Student: The target is an archaeal ArsR family transcriptional regulator: MESHEDIHVQITELKKDIEEIKRHVVTDVHQVQHIPAQPTSFDIGTCADLFKALANEERLKLLVVLESDDLYFSQLVEATTLDHSPLRFHLTVLRDVGLISQERFRGKYGITDLGKRALEMASYFYNVMYPEKE

The starting design is an antibody Fv, numbered sequentially along each chain: VH: EVQLVESGGGLVQPDGSLRLSCAVSGYSLGSLILINWIRQTPGKGLEWVASVFTGIAERYNPSVKGRITISRDGSKNTFYLQMNSLRAEDTAVYYCAKSSVIDDLPVPDVWGQGTLVTVSS VL: DIQLTQSPSSLSASVGDRVTITCRASKSVNDGYDDLLNWYQQKPGRAPKLLIYAASSLHSGVPSRFSGSGSGTDFTLTISSLQPEDFATYYCQQSYRRPYTFGQGTKVEIK

Folding the sequences together gives this model.
């Protein structure tokens, strides 16, 4: 079981590993030709919003459920331990960042292509942080 | 058309066990279905006991906590209600009911005929 | 848990009468869009039959003399002109919060 402090430590170590890889590649290229230094190359604000939406156990579970089937709100109530109000809140958070969509008012919810990629990235991130023994 | 038939009721002694069956027809094996178990006594009326949303979730009334489980035969369209440590207050007619999605709402609208469970010494 | 209290517990009426049954929930059953309250009819020896869902929506195949009204905590089932086949016990049921619960029933008898 991980705490907020454990998560921060893991993120810091990942950042260090990425920077080390970048330095190795830069050093090799620099010996042959001029290289650019690129500390960041992504929209930090958009990325933070995406991580905020994913940083919740119930929302991750919702993405997993919706990856398998498109479901009505009432079916999602039956599929989760959430009551109506918390469920509507979490669905709104996921929809606002584009991870899920709803076909029409009171229609089925489904995971979007962005949602599928986000879930794949979450799985990849977990496997990097907790590699299986070989 | 979906139809439900309960069976397996009967007389059982206190602290005994019984397994009820709900045979479902008109439903494709492997499709999503929401099945409810609801029981009825003259004194307590209608009481929701448990539900299963196939492959996704099982939910139980706290009043039957730890004594009742739902299961399914993966090769059949049959749902089971396993009841253990039976008590006098478990005496009831047990119904299975399918919830349909009507206007985005899950509503128990197709019911079986019920099966009687009697717990007596 | 959300308790549902029906009134009256029983009533006697004649064919053609207007019948009104009430159901009061101990807490609101409105989810922001719908009132998650259903009405069932049950005749002796038979399973309950759905009449009304979402407080006021008439289920397919149910005669138009049945209607539902109300919101939040207070709901009413009305039979506009009682027919001989309407002698039964009527139950309200909420699907807002687990455990889902039923009212105690209202028995409608012929006078």
């Amino acid at each position: 079981m991980e705490s907020h402090e454990d998560i921060h430590v893991q993120i810091t170590e990942l950042k260090k590993d990425i920077e080390e890889i970048k330095r190795h590649v830069v050093t090799d290229v620099h010996q042959v030709q001029h290289i650019p230094a690129q500390p960041t190359s992504f929209d930090i604000g958009t990325c933070a919003d995406l991580f905020k939406a994913l940083a919740n156990e119930e929302r991750l579970k919702l993405l997993v459920v919706l990856e398998s089937d498109d479901l009505y709100f009432s079916q999602l109530v039956e599929a989760t331990t959430l009551d109506h109000s918390p469920l509507r809140f979490h669905l709104t958070v996921l929809r606002d960042v584009g991870l899920i969509s709803q076909e029409r008012f009171r229609g089925k919810y489904g995971i979007t292509d962005l949602g599928k990629r986000a879930l794949e990235m979450a799985s990849y991130f977990y496997n990097v942080m907790y590699p299986e023994k070989e | 058309e979906v139809q439900l038939v309960e069976s397996g009721g009967g007389l059982v002694q206190p602290d005994g066990s019984l397994r009820l069956s709900c045979a479902v027809s008109g439903y494709s094996l492997g499709s999503l279905i929401l099945i409810n178990w609801i029981r009825q006594t003259p004194g307590k009326g209608l009481e929701w006991v448990a539900s299963v949303f196939t492959g996704i979730a099982e939910r139980y009334n706290p009043s039957v906590k730890g004594r009742i489980t739902i299961s399914r035969d993966g090769s059949k369209n049959t749902f089971y209600l396993q009841m253990n440590s039976l008590r006098a207050e478990d005496t009831a007619v047990y119904y299975c009911a399918k919830s349909s999605v009507i206007d985005d709402l899950p509503v128990p609208d197709v019911w079986g005929q019920g099966t009687l469970v009697t717990v007596s010494s | 848990d959300i308790q549902l209290t029906q009134s009256p517990s029983s009533l006697s009426a004649s064919v053609g009468d207007r019948v009104t049954i009430t159901c009061r929930a101990s807490k609101s059953v409105n989810d922001g869009y719908d009132d998650l309250l259903n009405w069932y009819q049950q005749k002796p020896g038979r399973a309950p039959k759905l009449l009304i869902y979402a407080a006021s929506s008439l289920h397919s195949g149910v005669p138009s003399r049945f209607s539902g009204s109300g919101s939040g905590t207070d709901f009413t089932l009305t039979i506009s002109s009682l027919q001989p086949e309407d002698f039964a016990t009527y139950y309200c049921q909420q699907s807002y919060r687990r455990p889902y619960t039923f009212g105690q029933g209202t028995k409608v008898e012929i006078k």

Where do they meet?

Tutor: The target site includes helical residues S74, Q75, E78, A79, H84 and R88, and loop residues Y72, T80, D83, F105 and R106. The heavy chain mainly covers the target from Y72 to T80, while the light chain reaches from V77 to R88 and across to F105 and R106. All structures and outcomes here are computed, and none has been measured.

Student: In the first trial, do heavy L34→Y and V101→S together enhance binding?

Tutor: No, they are predicted to reduce it. Heavy L34 rests against target E78, and heavy V101, in CDR-H3, against target Y72 and Q75. With the swaps, the complex has no reliable modelled arrangement. Tyrosine may crowd its spot, or serine may give up useful nonpolar surface, but neither can be singled out. The starting design remains our reference, the best so far.

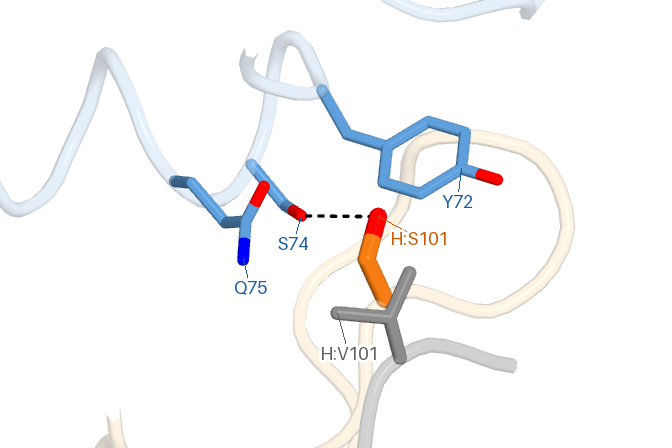
Heavy V101→S near target Y72, S74 and Q75, with the old side chain gray, the new one orange and target residues blue. These views use one predicted model apiece and draw its polar contacts as dashes; the description keeps to bonds found in a majority of the models.

Student: In which direction does heavy P106→V push binding?

Tutor: Sharply upward, by prediction. This CDR-H3 proline touches only target S74. Valine also reaches target Q75 and E78, and its backbone hydrogen-bonds to S74. Proline lacks an amide hydrogen and restricts the backbone, so replacing it plausibly lets the loop settle against the helix. Heavy I56 also gains contact with target V65, and heavy D103 a backbone hydrogen bond to target R106. This becomes the reference.

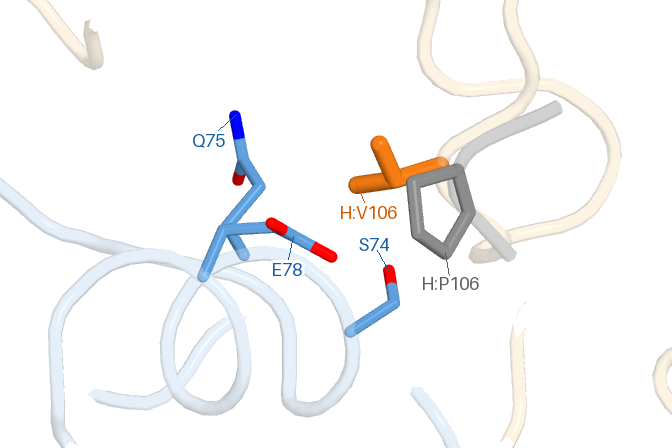
Heavy P106→V with target S74, Q75 and E78.

Student: How does heavy V106→Y compare with that reference?

Tutor: Its predicted affinity falls short. Tyrosine keeps the backbone bond and the same neighbors, but heavy I56 loses target V65. The large ring may nudge the binder out of position where compact valine fits. Valine stays.

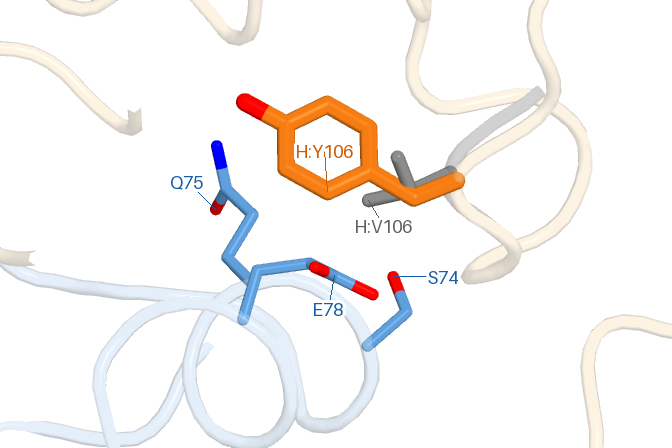
Heavy V106→Y with target S74, Q75 and E78.

Student: Does light Y33→K hurt binding?

Tutor: Yes, in the model it does. This CDR-L1 tyrosine lies against target R88, whereas lysine finds no lasting partner, and the bond from heavy D103 to target R106 disappears. An aromatic ring pairs well with arginine, while another positive charge is probably unwelcome. We keep tyrosine.

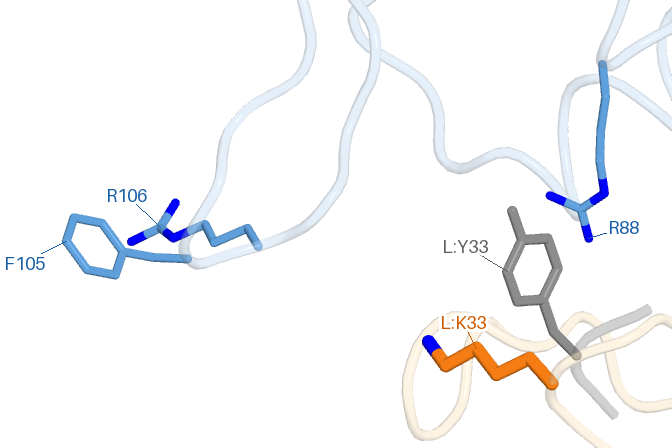
Light Y33→K with target R88, F105 and R106.

Student: Does heavy L105→M enhance binding?

Tutor: No, predicted binding is essentially unaltered. This CDR-H3 leucine only grazes target S74 and R106, and methionine only S74. Heavy D104 gains hydrogen bonds to S74 but leaves target Y72, and heavy V106 loses its backbone bond. Those shifts may cancel out. Leucine stays.

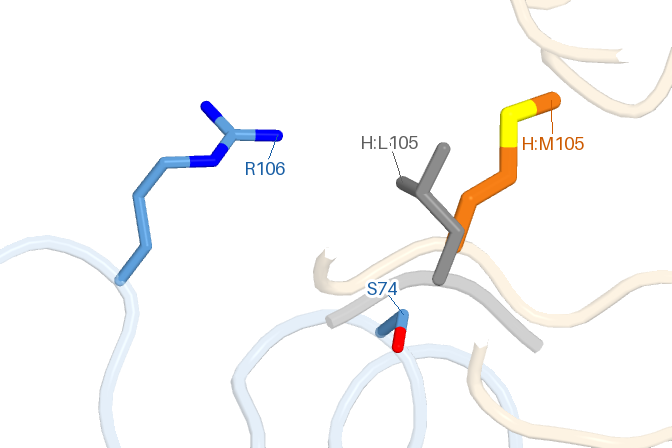
Heavy L105→M with target S74 and R106.

Student: Which way does heavy R59→N move binding?

Tutor: Upward, the prediction says. In CDR-H2, arginine leans on target T80 and hydrogen-bonds to its backbone. Asparagine bonds to the backbone of both E78 and T80, and light R98 gains a bond to the backbone of target L82. A short amide seems to suit this helix end, perhaps letting the binder sit closer. The gain comes even though heavy D103 and D104 lose contacts with target R106. N59 joins the reference.

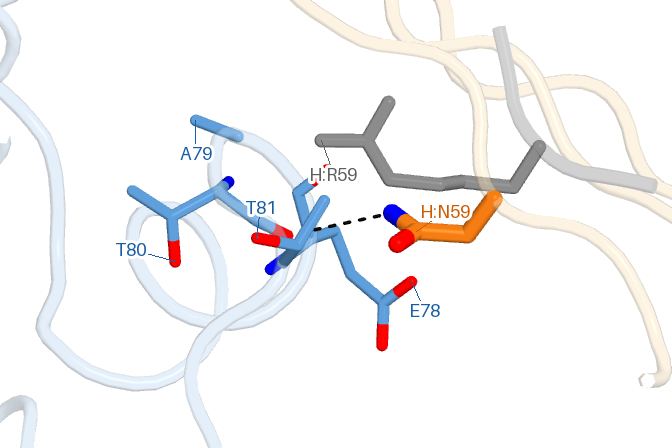
Heavy R59→N with target E78, A79, T80 and T81.

Student: How does light R97→K measure up?

Tutor: It closely matches the reference in predicted affinity. Arginine, in CDR-L3, forms a salt bridge with target D83. Lysine keeps the charge and touches D83 without the bridge, which suggests the bridge adds little. Arginine stays.

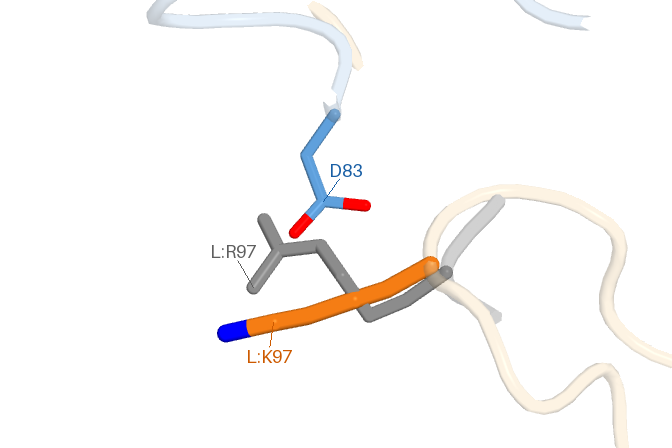
Light R97→K with target D83.

Student: Do light Y96→F and Y100→F together hurt binding?

Tutor: Yes, they are expected to. Both CDR-L3 residues lose a hydroxyl. Light F96 still lies against target H84 and keeps the backbone bond to it. Light F100 still touches target E78 but cannot hydrogen-bond to it, and the salt bridge from light R98 to E78 goes too. That points toward position 100, though a paired swap cannot prove it. Neither is kept.

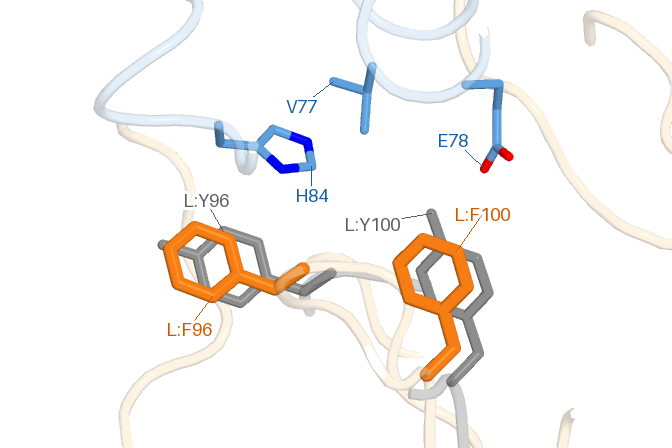
Light Y96→F and Y100→F with target V77, E78 and H84.

Student: Does light Y100→F alone enhance binding?

Tutor: No, it reduces predicted binding, with the same losses at target E78. So this swap is enough to do harm. The hydroxyl probably holds the glutamate where light R98 can pair with it, and a bare ring offers the charge no partner. Tyrosine stays.

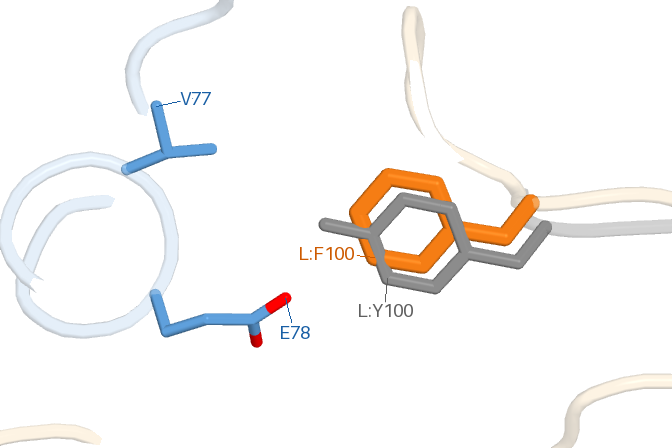
Light Y100→F with target V77 and E78.

Student: Where does heavy L105→N push binding?

Tutor: Nowhere; the prediction stays put. Like leucine, asparagine merely brushes the target. Heavy D104 gains bonds to target S74 and loses a salt bridge to target R104, while heavy D103 regains its backbone bond to target R106 and heavy V106 loses its own to S74. Polar and nonpolar residues both seem acceptable at this peripheral spot. The reference stands.

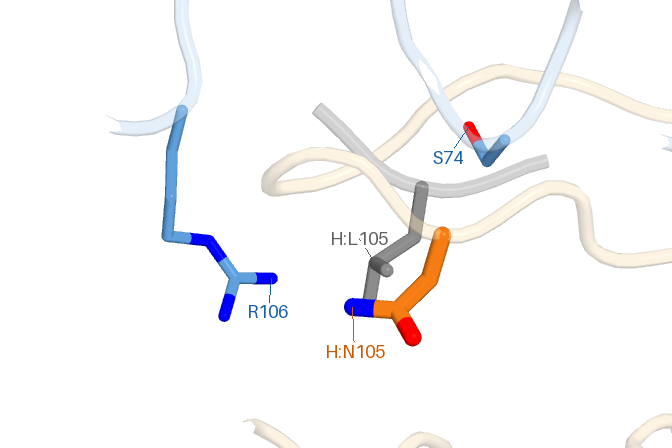
Heavy L105→N with target S74 and R106.

Student: How does light R97→Y compare with the reference?

Tutor: The two are about level in computed affinity. Tyrosine replaces the salt bridge with simple contact against target D83. Taken with lysine, this suggests that neither the bridge nor the charge is essential. We keep arginine.

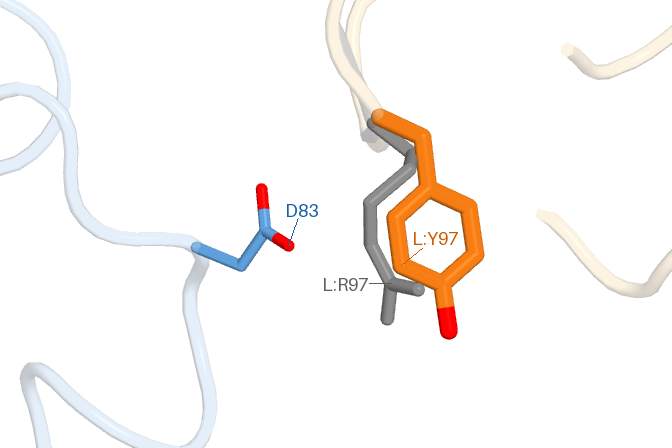
Light R97→Y with target D83.

Student: Do heavy V101→Y and D104→Y together hurt binding?

Tutor: No, modelled binding is essentially unchanged. Heavy Y101 keeps target Y72 but loses Q75. Heavy Y104 keeps the backbone bond to target S74, and trades Y72 and the R104 salt bridge for contact with R106. Heavy V106 again loses its backbone bond. The loop appears to accommodate both rings, although one swap could mask the other. Neither is adopted.

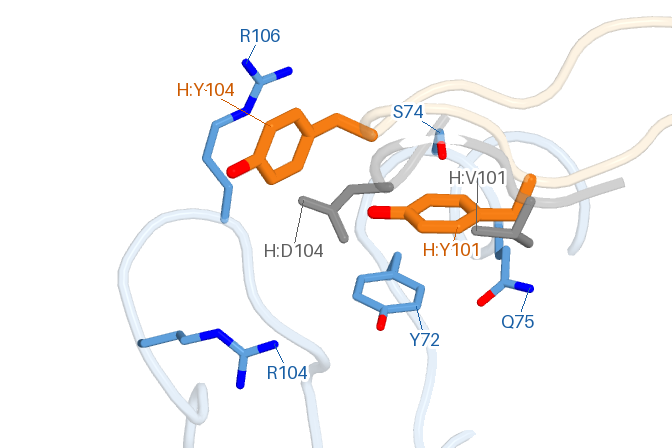
Heavy V101→Y and D104→Y with target Y72, S74, Q75, R104 and R106.

Student: Do heavy F53→V and D103→S enhance binding?

Tutor: No, the pair is predicted to weaken it. Heavy F53, in CDR-H2, spans target Q75, E78 and A79, and the smaller valine misses Q75. Heavy D103 only skims target R106, and serine has no stable contact. Heavy D104 switches its salt bridge from target R104 to R106. Thinner coverage of the helix is a plausible cause, but so is the lost charge. Both swaps are dropped.

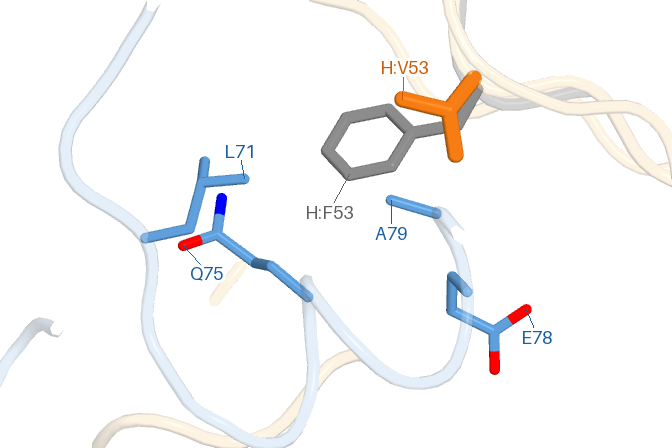
Heavy F53→V with target L71, Q75, E78 and A79.

Student: In which direction do heavy V107→L and P108→I push binding?

Tutor: Upward, according to the model. Neither CDR-H3 position holds a contact with the target, before or after. Heavy D104 now lies against target R106 and moves its salt bridge there from R104, but that switch also occurs in the previous, weaker variant, so the contacts do not fully explain the gain. The pair may reshape the loop from behind. Both enter the reference, with neither credited alone.

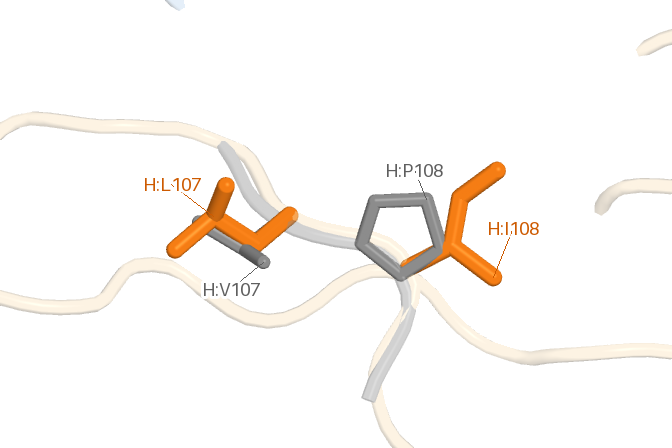
Heavy V107→L and P108→I, with no target residue close enough to draw.

Student: How does light L36→M fare against the new reference?

Tutor: It is predicted to bind about equally well. Leucine, in CDR-L1, sits against target H84. The more flexible methionine hardly reaches it, but light D31 gains a hydrogen bond to H84, which may compensate. Leucine stays.

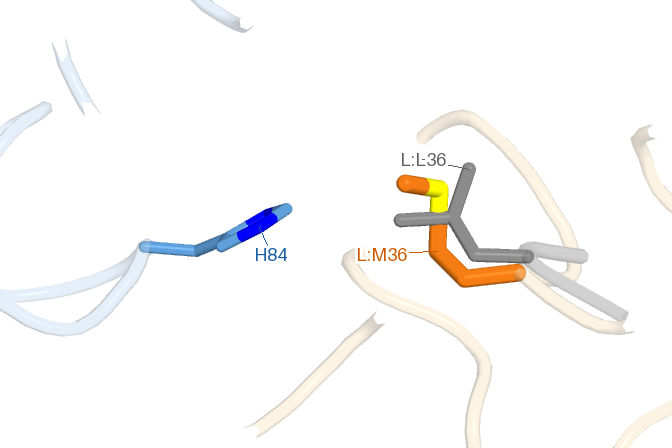
Light L36→M with target H84.

Student: Does light Y33→F hurt binding?

Tutor: No, predicted binding hardly moves. Both rings rest against target R88 and F105. Set beside the lysine result, this suggests that the ring matters here and the hydroxyl is dispensable. The reference keeps tyrosine.

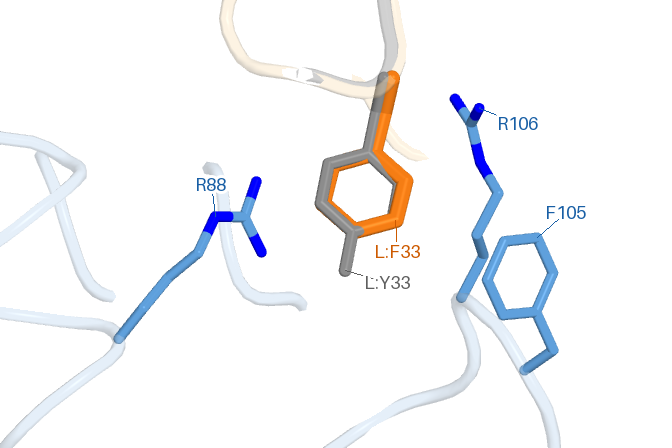
Light Y33→F with target R88, F105 and R106.

Student: Which design comes out best overall?

Tutor: The one carrying heavy R59→N, P106→V, V107→L and P108→I, with the light chain unchanged. Its modelled interface is confident, and it is predicted to bind far better than the starting design.

Its sequence is: VH: EVQLVESGGGLVQPDGSLRLSCAVSGYSLGSLILINWIRQTPGKGLEWVASVFTGIAENYNPSVKGRITISRDGSKNTFYLQMNSLRAEDTAVYYCAKSSVIDDLVLIDVWGQGTLVTVSS VL: DIQLTQSPSSLSASVGDRVTITCRASKSVNDGYDDLLNWYQQKPGRAPKLLIYAASSLHSGVPSRFSGSGSGTDFTLTISSLQPEDFATYYCQQSYRRPYTFGQGTKVEIK

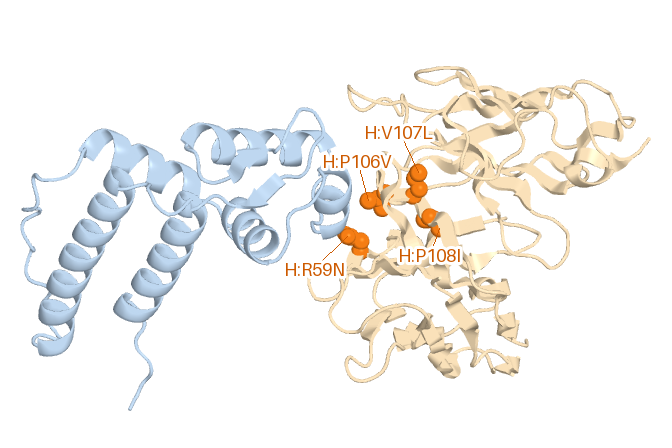
The whole final complex, with the target pale blue, the binder pale orange and side chains that differ from the start as orange spheres.

Student: What does this target want from a binder?

Tutor: The predictions favor a snug fit along the target helix from S74 to A79, with compact valine at heavy 106 rather than proline or tyrosine. Heavy L34, F53 and V101 also cover this region and are sensible to keep, though none is tested alone. Behind the contact surface, leucine and isoleucine are favored as a pair at heavy 107 and 108.

Target E78 and the backbone around T80 call for well-placed polar partners: a short amide at heavy 59, the hydroxyl of light Y100, and probably the charge of light R98. Target R88 and F105 favor an aromatic ring at light 33. In the final model, acidic light D31 pairs with target R88, and light D34 and heavy D104 with target R106, though their individual worth is unknown.

Heavy 105, light 97 and light 36 tolerate the replacements tried. The predictions argue against excess bulk at heavy 106, lysine at light 33, and removing the hydroxyl that meets target E78.